The target is a DUF4258 domain-containing protein.

Target sequence: MDRGFRKVRRDLINALQDGNYLHAARGSIEVKNLLATGEVSAGHLIEVIGAYKGQDHSCSAHHSVPGIAVHVLKKAGWYIKFYFIEPDVWFISVHR

Starting nanobody, numbered sequentially along the chain: QVQLVESGGGLVQAGGSLRLSCAASGFTFPINSMAWYRQAPGKEREWVAAIIPENGRTRYADSVKGRFTISRDNAKNTVYLQMNSLKPEDTAVYYCNVFQVITSDDINPYWGQGTQVTVSA

Modelled complex:
């Protein structure tokens, strides 16, 4: 884990504000990504994420690329899963 | 088959300039991110700059903003790092890095061999 929660939250919010994010498909499962479908706006997600604390965040190594950390934010029914590949955030999951 | 070939490193006096190149070949899918990292002796590898090939958007580490410029020649599939106003603190092996993201589970990082940059006082 090479980022603390506060940096992760800041980088994620900045990426959402600036449009510096992409979406990674998850094989045979239909995309559970409300940001990608447009059902949730970046602005709405920023508001949701803004209330999160360190206890709402977990981080683990990507199963095939150990140098990439996979982040999960869970609170208030939301599930948000993503990783960083500079200069962007890559969303895997965004759903309730 | 996939190759990243770095060049342009060398010895230069403080205040001088160097231009690094990274030629990418052998890729069967689009490259999603191209970046430069550096590693000084006894230190962890650190990110320096990145470019998105599709749209040319760039980002820089704070320590190099205003001095370094990353750019890409799409026709040559080559990324450059123009390094101006070099300081002894910029001394490091510079690595080209490329990522392809096919799916969330299928991520392909590639690294060059590195090129030495030495900045003398």
């Amino acid at each position: 884990m090479d980022r603390g929660f506060r940096k992760v939250r800041r980088d994620l919010i900045n990426a959402l504000q600036d449009g510096n994010y992409l979406h990674a498909a998850r094989g045979s499962i239909e995309v559970k990504n409300l940001l990608a479908t447009g059902e949730v706006s970046a602005g709405h997600l920023i508001e949701v994420i803004g209330a999160y604390k360190g206890q709402d965040h977990s981080c683990s190594a990507h199963h095939s690329v150990p140098g990439i950390a996979v982040h999960v934010l869970k609170k208030a029914g939301w599930y948000i899963k993503f990783y960083f590949i500079e200069p962007d955030v890559w969303f895997i999951s965004v759903h309730r | 088959q996939v190759q990243l070939v770095e060049s342009g490193g060398g010895l230069v006096q403080a205040g001088g300039s160097l231009r690094l190149s990274c030629a990418a070949s052998g890729f069967t899918f689009p490259i999603n991110s191209m970046a430069w990292y550096r590693q000084a002796p006894g230190k962890e590898r650190e990110w320096v700059a990145a470019i998105i090939p599709e749209n040319g958007r760039t980002r820089y580490a704070d320590s190099v903003k205003g001095r370094f410029t990353i750019s890409r020649d799409n026709a040559k599939n080559t990324v450059y790092l123009q390094m101006n106003s070099l300081k002894p603190e910029d001394t490091a092996v510079y690595y080209c890095n490329v990522f392809q993201v096919i799916t969330s589970d299928d991520i392909n990082p590639y690294w060059g061999q590195g090129t030495q940059v030495t900045v003398s006082a």

All structures and binding effects described here are computed, not measured.

## Variant 1: T103E

T103E is predicted to bind less strongly than the starting nanobody, which remains the template. The binder's Thr103, in CDR3, only grazes target Ala24, Ala25 and Tyr83. With glutamate, no reliable binding pose emerges. A charge may be unwelcome here, but such light contacts do not establish the cause.

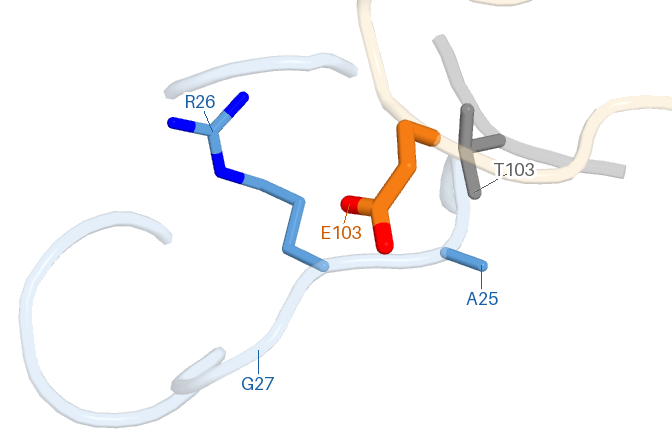
T103E near target Ala25, Arg26 and Gly27, with the old side chain gray, the new one orange and target residues blue. Only one of the repeated predictions is pictured each time, with dashes for its possible hydrogen bonds; the text goes by what most predictions agree on, which may be fewer bonds.

## Variant 2: R59L

The computed effect of R59L on binding is detrimental. Arg59 in CDR2 rests against target Pro87. Leucine offers a hydrophobic surface but gives up arginine's reach and charge, and the variant cannot be placed with confidence. Arg59 stays.

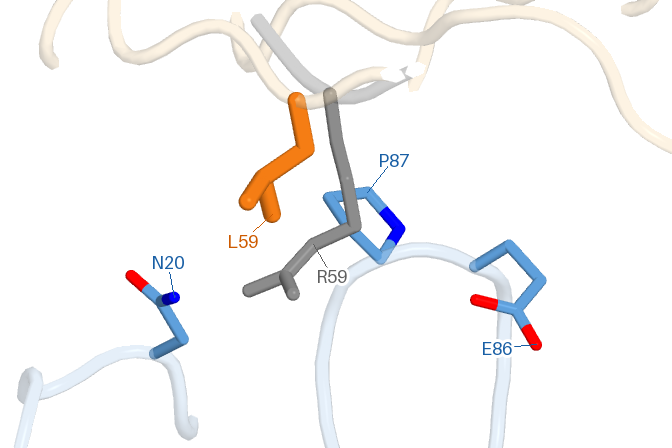
R59L beside target Asn20, Glu86 and Pro87.

## Variant 3: I52V

The I52V variant is predicted to bind better and becomes the template. Ile52 in CDR2 lies against target Pro87 and Asp88, while valine, one carbon smaller, keeps only the Pro87 contact. Less hydrocarbon beside the charged aspartate may suit this pose.

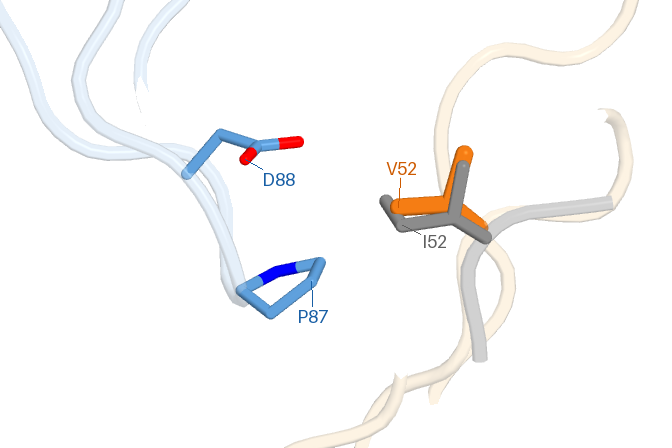
I52V next to target Pro87 and Asp88.

## Variant 4: S33K+I51E+F99I

In the model, S33K+I51E+F99I appears to impair binding severely, and it is dropped. In the template, CDR1 Ser33 hydrogen-bonds to the backbone of target Glu86, CDR2 Ile51 brushes target Pro87, and CDR3 Phe99 presses against target Ile68 and Ile85. The variant has no dependable pose. Either new charge, or the missing aromatic ring, could be responsible.

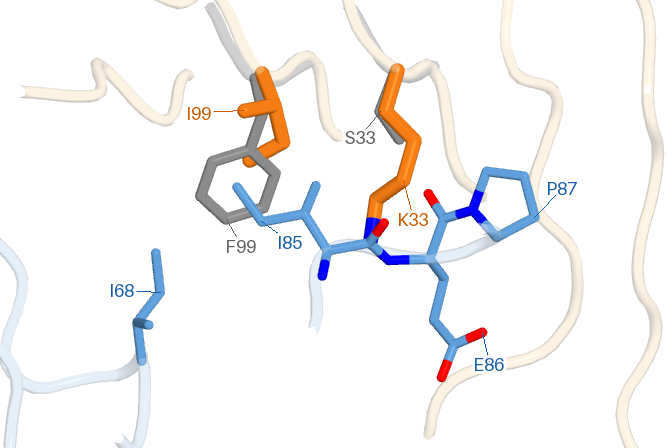
S33K and F99I laid onto the template's pose, near target Ile68, Ile85, Glu86 and Pro87.

## Variant 5: F99Y

Introducing F99Y lowers the predicted affinity, so phenylalanine stays. The binder adopts a different pose, in which Tyr99 keeps target Ile85, trades Ile68 for Trp90, and forms a backbone-to-backbone hydrogen bond with target Ala25. The added hydroxyl may fit poorly in the original hydrophobic site.

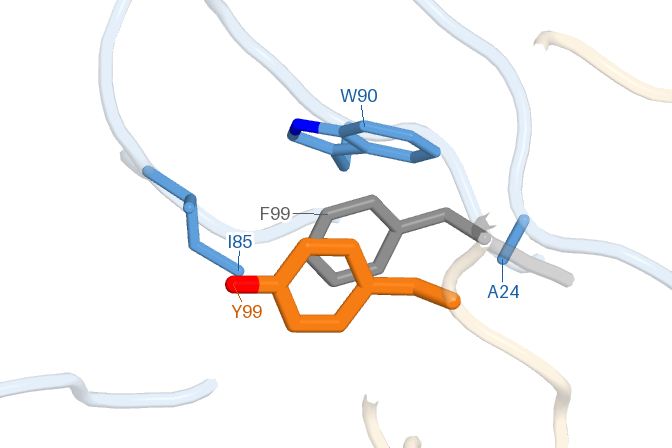
F99Y with target Ala24, Ile85 and Trp90, the old binder laid onto the new pose.

## Variant 6: T103I

By computation, T103I seems to bind less strongly than the template. Here the binder's Thr103 leans on target Arg26, whereas isoleucine leaves the pose uncertain. Since glutamate also scores poorly, threonine's small size or hydroxyl may matter, and it is retained.

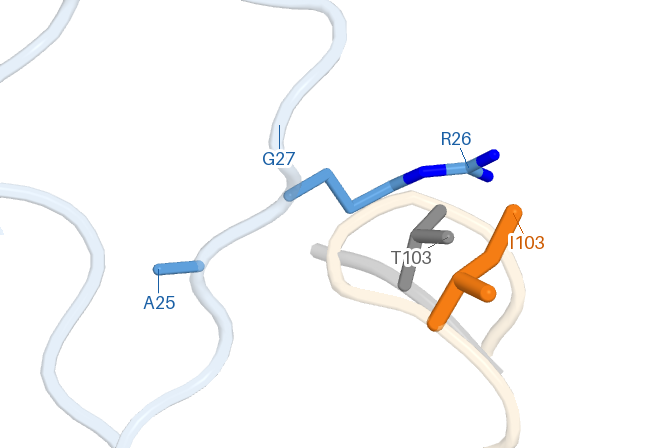
T103I near target Ala25, Arg26 and Gly27.

## Variant 7: A50F

The predicted effect of A50F is strongly detrimental, and the template is unchanged. Ala50 in CDR2 already touches target Glu86 despite its small size. A phenyl ring probably crowds that loop, though there is no trustworthy pose to confirm it.

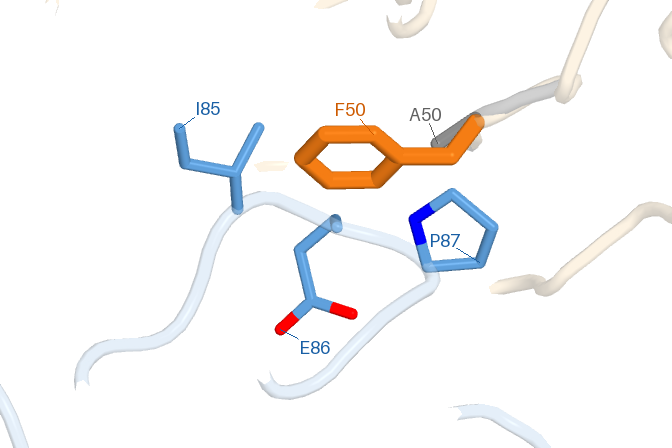
A50F laid onto the template's pose, beside target Ile85, Glu86 and Pro87.

## Variant 8: P109M

The P109M variant is expected to bind much worse and is set aside. Pro109 in CDR3 sits against target Val65, and methionine yields no convincing pose. A long, flexible side chain may fit badly where the compact ring sat, but this contact alone does not explain so large a loss.

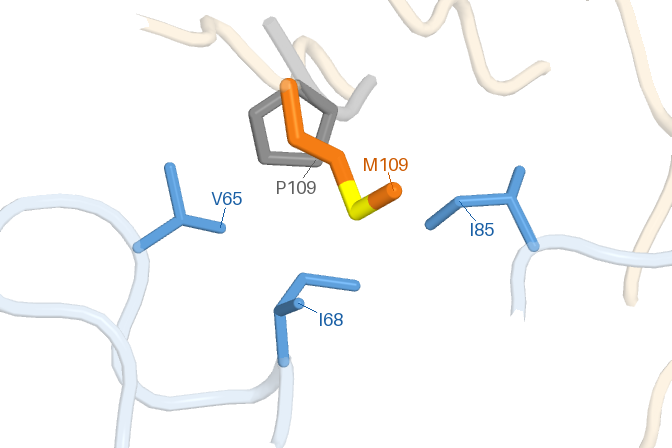
P109M near target Val65, Ile68 and Ile85.

## Variant 9: S104A

S104A appears to improve modelled binding and joins I52V in the template. This CDR3 residue loses its hydrogen bond to target Arg26 but keeps its backbone bonds with target Ala25 and His62 and its packing against Ile92. Its backbone also gains a hydrogen bond to target Tyr83. Main-chain placement therefore seems more valuable here than the serine hydroxyl.

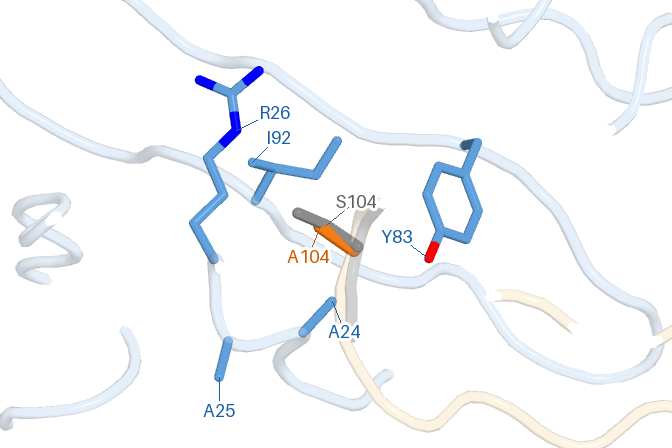
S104A among target Ala24, Ala25, Arg26, Tyr83 and Ile92.

## Variant 10: N32K

Introducing N32K reduces the computed affinity, so Asn32 stays. Both asparagine and lysine at this CDR1 position lie against target Trp90, leaving the difference unexplained by the contacts.

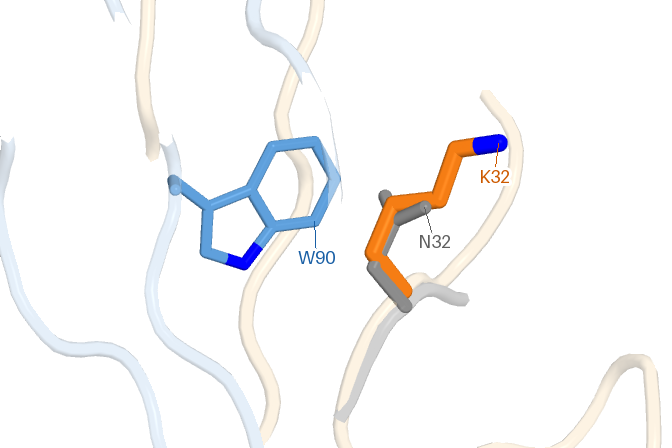
N32K beside target Trp90.

## Variant 11: S33D

The predictions suggest that S33D binds less strongly than the template, and it is not kept. The binder's Ser33 hydrogen-bonds to the backbone of target Glu86. Aspartate loses that bond, touches target Pro87 and comes close to target Asp88. Repulsion between the carboxylates plausibly adds to the cost.

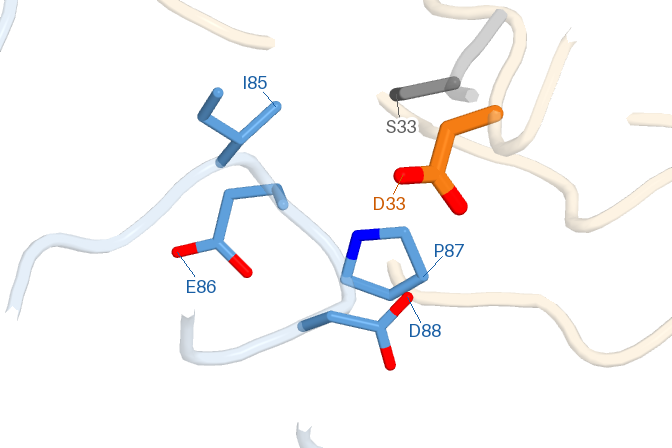
S33D facing target Ile85, Glu86, Pro87 and Asp88.

## Variant 12: A50D+R57W+F99S

The computed effect of A50D+R57W+F99S is very unfavorable, and the template stands. A50D puts an acid where alanine meets target Glu86 and Pro87. R57W removes the CDR2 arginine that hydrogen-bonds to target Asn20 and forms a salt bridge with Asp88. F99S takes away the ring covering target Ile68 and Ile85. No reliable pose results, and the three effects cannot be separated.

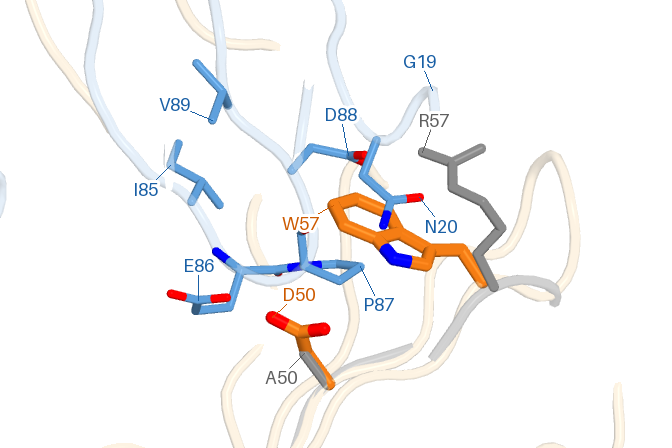
R57W and A50D laid onto the template's pose, near target Asn20, Glu86, Pro87 and Asp88.

## Variant 13: S33R+V52I+P109L

The S33R+V52I+P109L variant is predicted to bind much better and becomes the template, with S104A retained. Arg33 keeps the hydrogen bond to the backbone of target Glu86 and adds packing against target Ile85 and Trp90. The restored Ile52 meets target Leu22 rather than Pro87. Leu109 reaches target Ile68 as well as Val65.

The pose also shifts. In the binder's framework, Tyr37 gains a hydrogen bond to target Glu86, and Trp47 gains contact with target Pro87. The binder's Arg57 bonds to the backbone of target Gly19 and gives up its salt bridge to Asp88, which now pairs with binder Arg59. Binder Ala50 no longer packs against target Glu86 and Pro87. Broader hydrophobic coverage may explain the gain, but no single mutation can be credited.

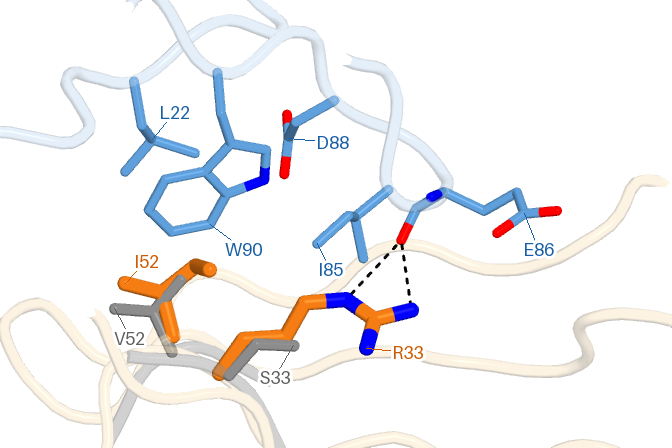
S33R and V52I with target Leu22, Ile85, Glu86 and Trp90, the old binder laid onto the new pose.

## Variant 14: P30H+I52N+R59W

P30H+I52N+R59W appears to weaken predicted binding greatly and is discarded. Pro30 in CDR1 has no lasting target contact, though it may shape its loop. I52N makes the partner of target Leu22 polar. R59W removes an arginine that hydrogen-bonds to target Asn20, lies against Pro87 and pairs with Asp88. The variant's pose is unresolved, and any of these could contribute.

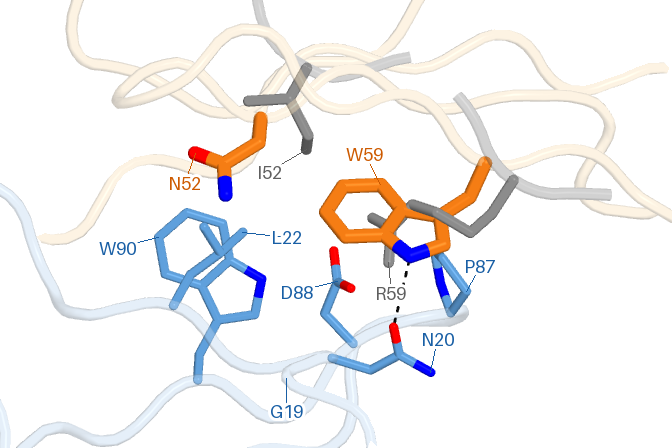
R59W and I52N near target Asn20, Leu22, Pro87 and Asp88.

## Variant 15: A50H+F99M+I107N

Introducing A50H+F99M+I107N sharply lowers the expected affinity, so none is carried forward. In the template, Ala50 only skims target Glu86 and Pro87, Phe99 nestles against target Tyr83, Ile85 and Trp90, and CDR3 Ile107 contacts target His62, Val65 and Tyr83. Lost hydrophobic packing is a likely cause and histidine's bulk a possible one, but the variant gives no dependable pose.

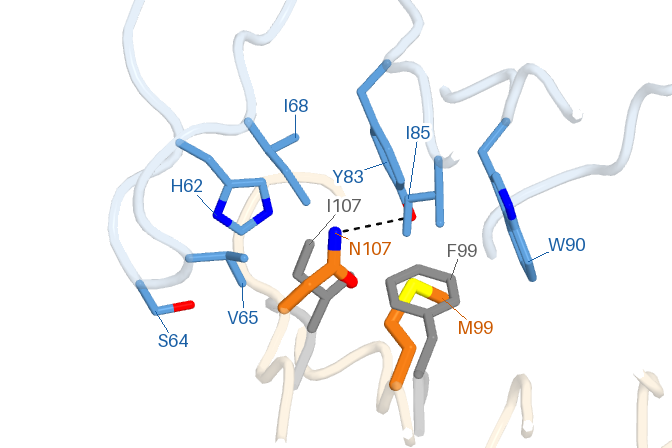
I107N and F99M among target His62, Val65, Tyr83, Ile85 and Trp90.

## Variant 16: F99D

In the model, F99D seems to bind far less strongly than the template, which keeps Phe99. Aspartate retains contact with target Ile85 but loses Tyr83 and Trp90. The binder's Tyr37 switches its hydrogen bond to the backbone of target Glu86, and its Arg59 leaves target Pro87. Binder Arg33 gains a bond to the backbone of target Ile85 and a salt bridge with Asp88. These apparently cannot repay the cost of replacing a ring with a charge on a hydrophobic surface.

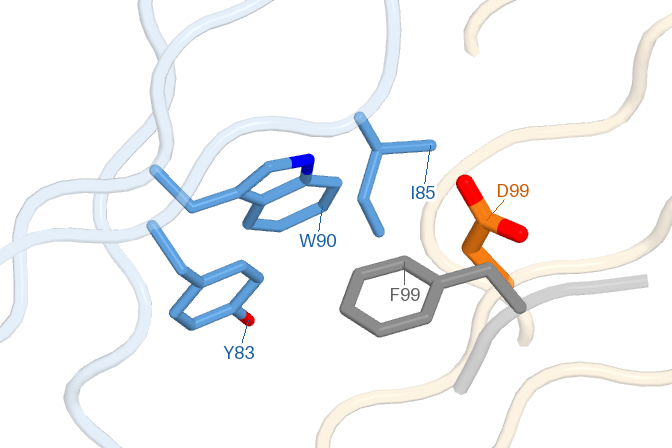
F99D facing target Tyr83, Ile85 and Trp90.

## Variant 17: F99M+D106L+L109A

The predicted effect of F99M+D106L+L109A is strongly detrimental, and the template is kept. Met99 holds only target Ile85. Leu106 loses aspartate's hydrogen bond to target Ser64, and Ala109 scarcely reaches target Val65 and misses Ile68. Elsewhere, binder Asn32, Tyr37 and Arg57 lose their interactions with target Trp90, Glu86 and Asn20 respectively, while binder Arg59 gains a bond to the backbone of target Gly19. Together, the three CDR3 mutations seem to loosen the wider interface.

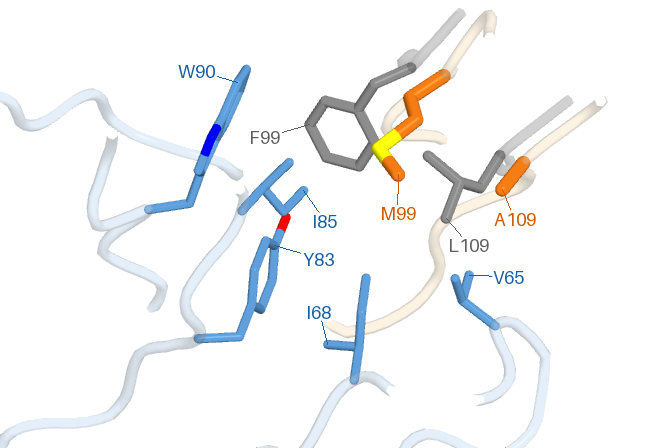
F99M and L109A near target Val65, Ile68, Tyr83, Ile85 and Trp90.

## What the predictions favor

The best design is variant 13, predicted to bind much better than the start and with a confidently modelled interface. Its net mutations are S33R+S104A+P109L.

Final sequence: QVQLVESGGGLVQAGGSLRLSCAASGFTFPINRMAWYRQAPGKEREWVAAIIPENGRTRYADSVKGRFTISRDNAKNTVYLQMNSLKPEDTAVYYCNVFQVITADDINLYWGQGTQVTVSA

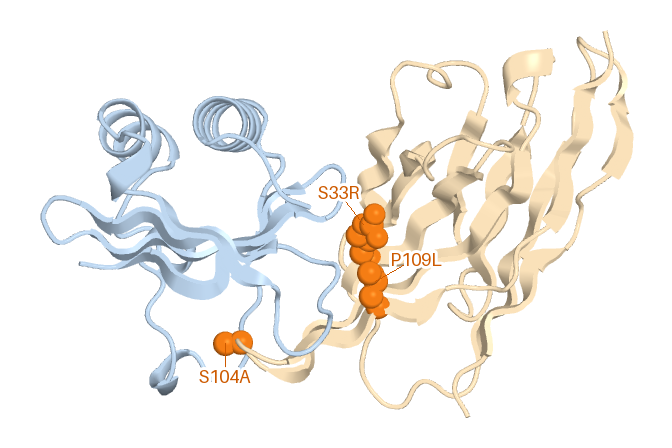
The final complex, with the target pale blue, the binder pale orange and side chains that differ from the start as orange spheres.

The predictions favor a binder that covers the target's hydrophobic strand surface at Tyr83, Ile85 and Trp90. Binder Phe99 is the best-supported anchor, flanked by Val101, Asn32 and Arg33. Aliphatic Ile107 and Leu109 extend the cover toward target Val65 and Ile68, and Ile52 meets target Leu22. Support for Arg33 and Leu109 comes only from their combination with Ile52.

Around this core, the models favor polar partners: binder Tyr37 for target Glu86, Arg57 and Arg59 for the region around target Asn20 and Asp88, and Asp106 and the Asp105 backbone for the target's His63–Ser64 loop. Alanine suits binder positions 50 and 104, the latter ending up against target Val31.

The predictions disfavor acidic residues at binder positions 33 and 99, tyrosine at 99, a bulky ring at 50, lysine at 32, leucine at 59, methionine at 109, and glutamate or isoleucine at 103. Preferences may depend on the pose, since valine at 52 helps on its own yet the best design carries isoleucine.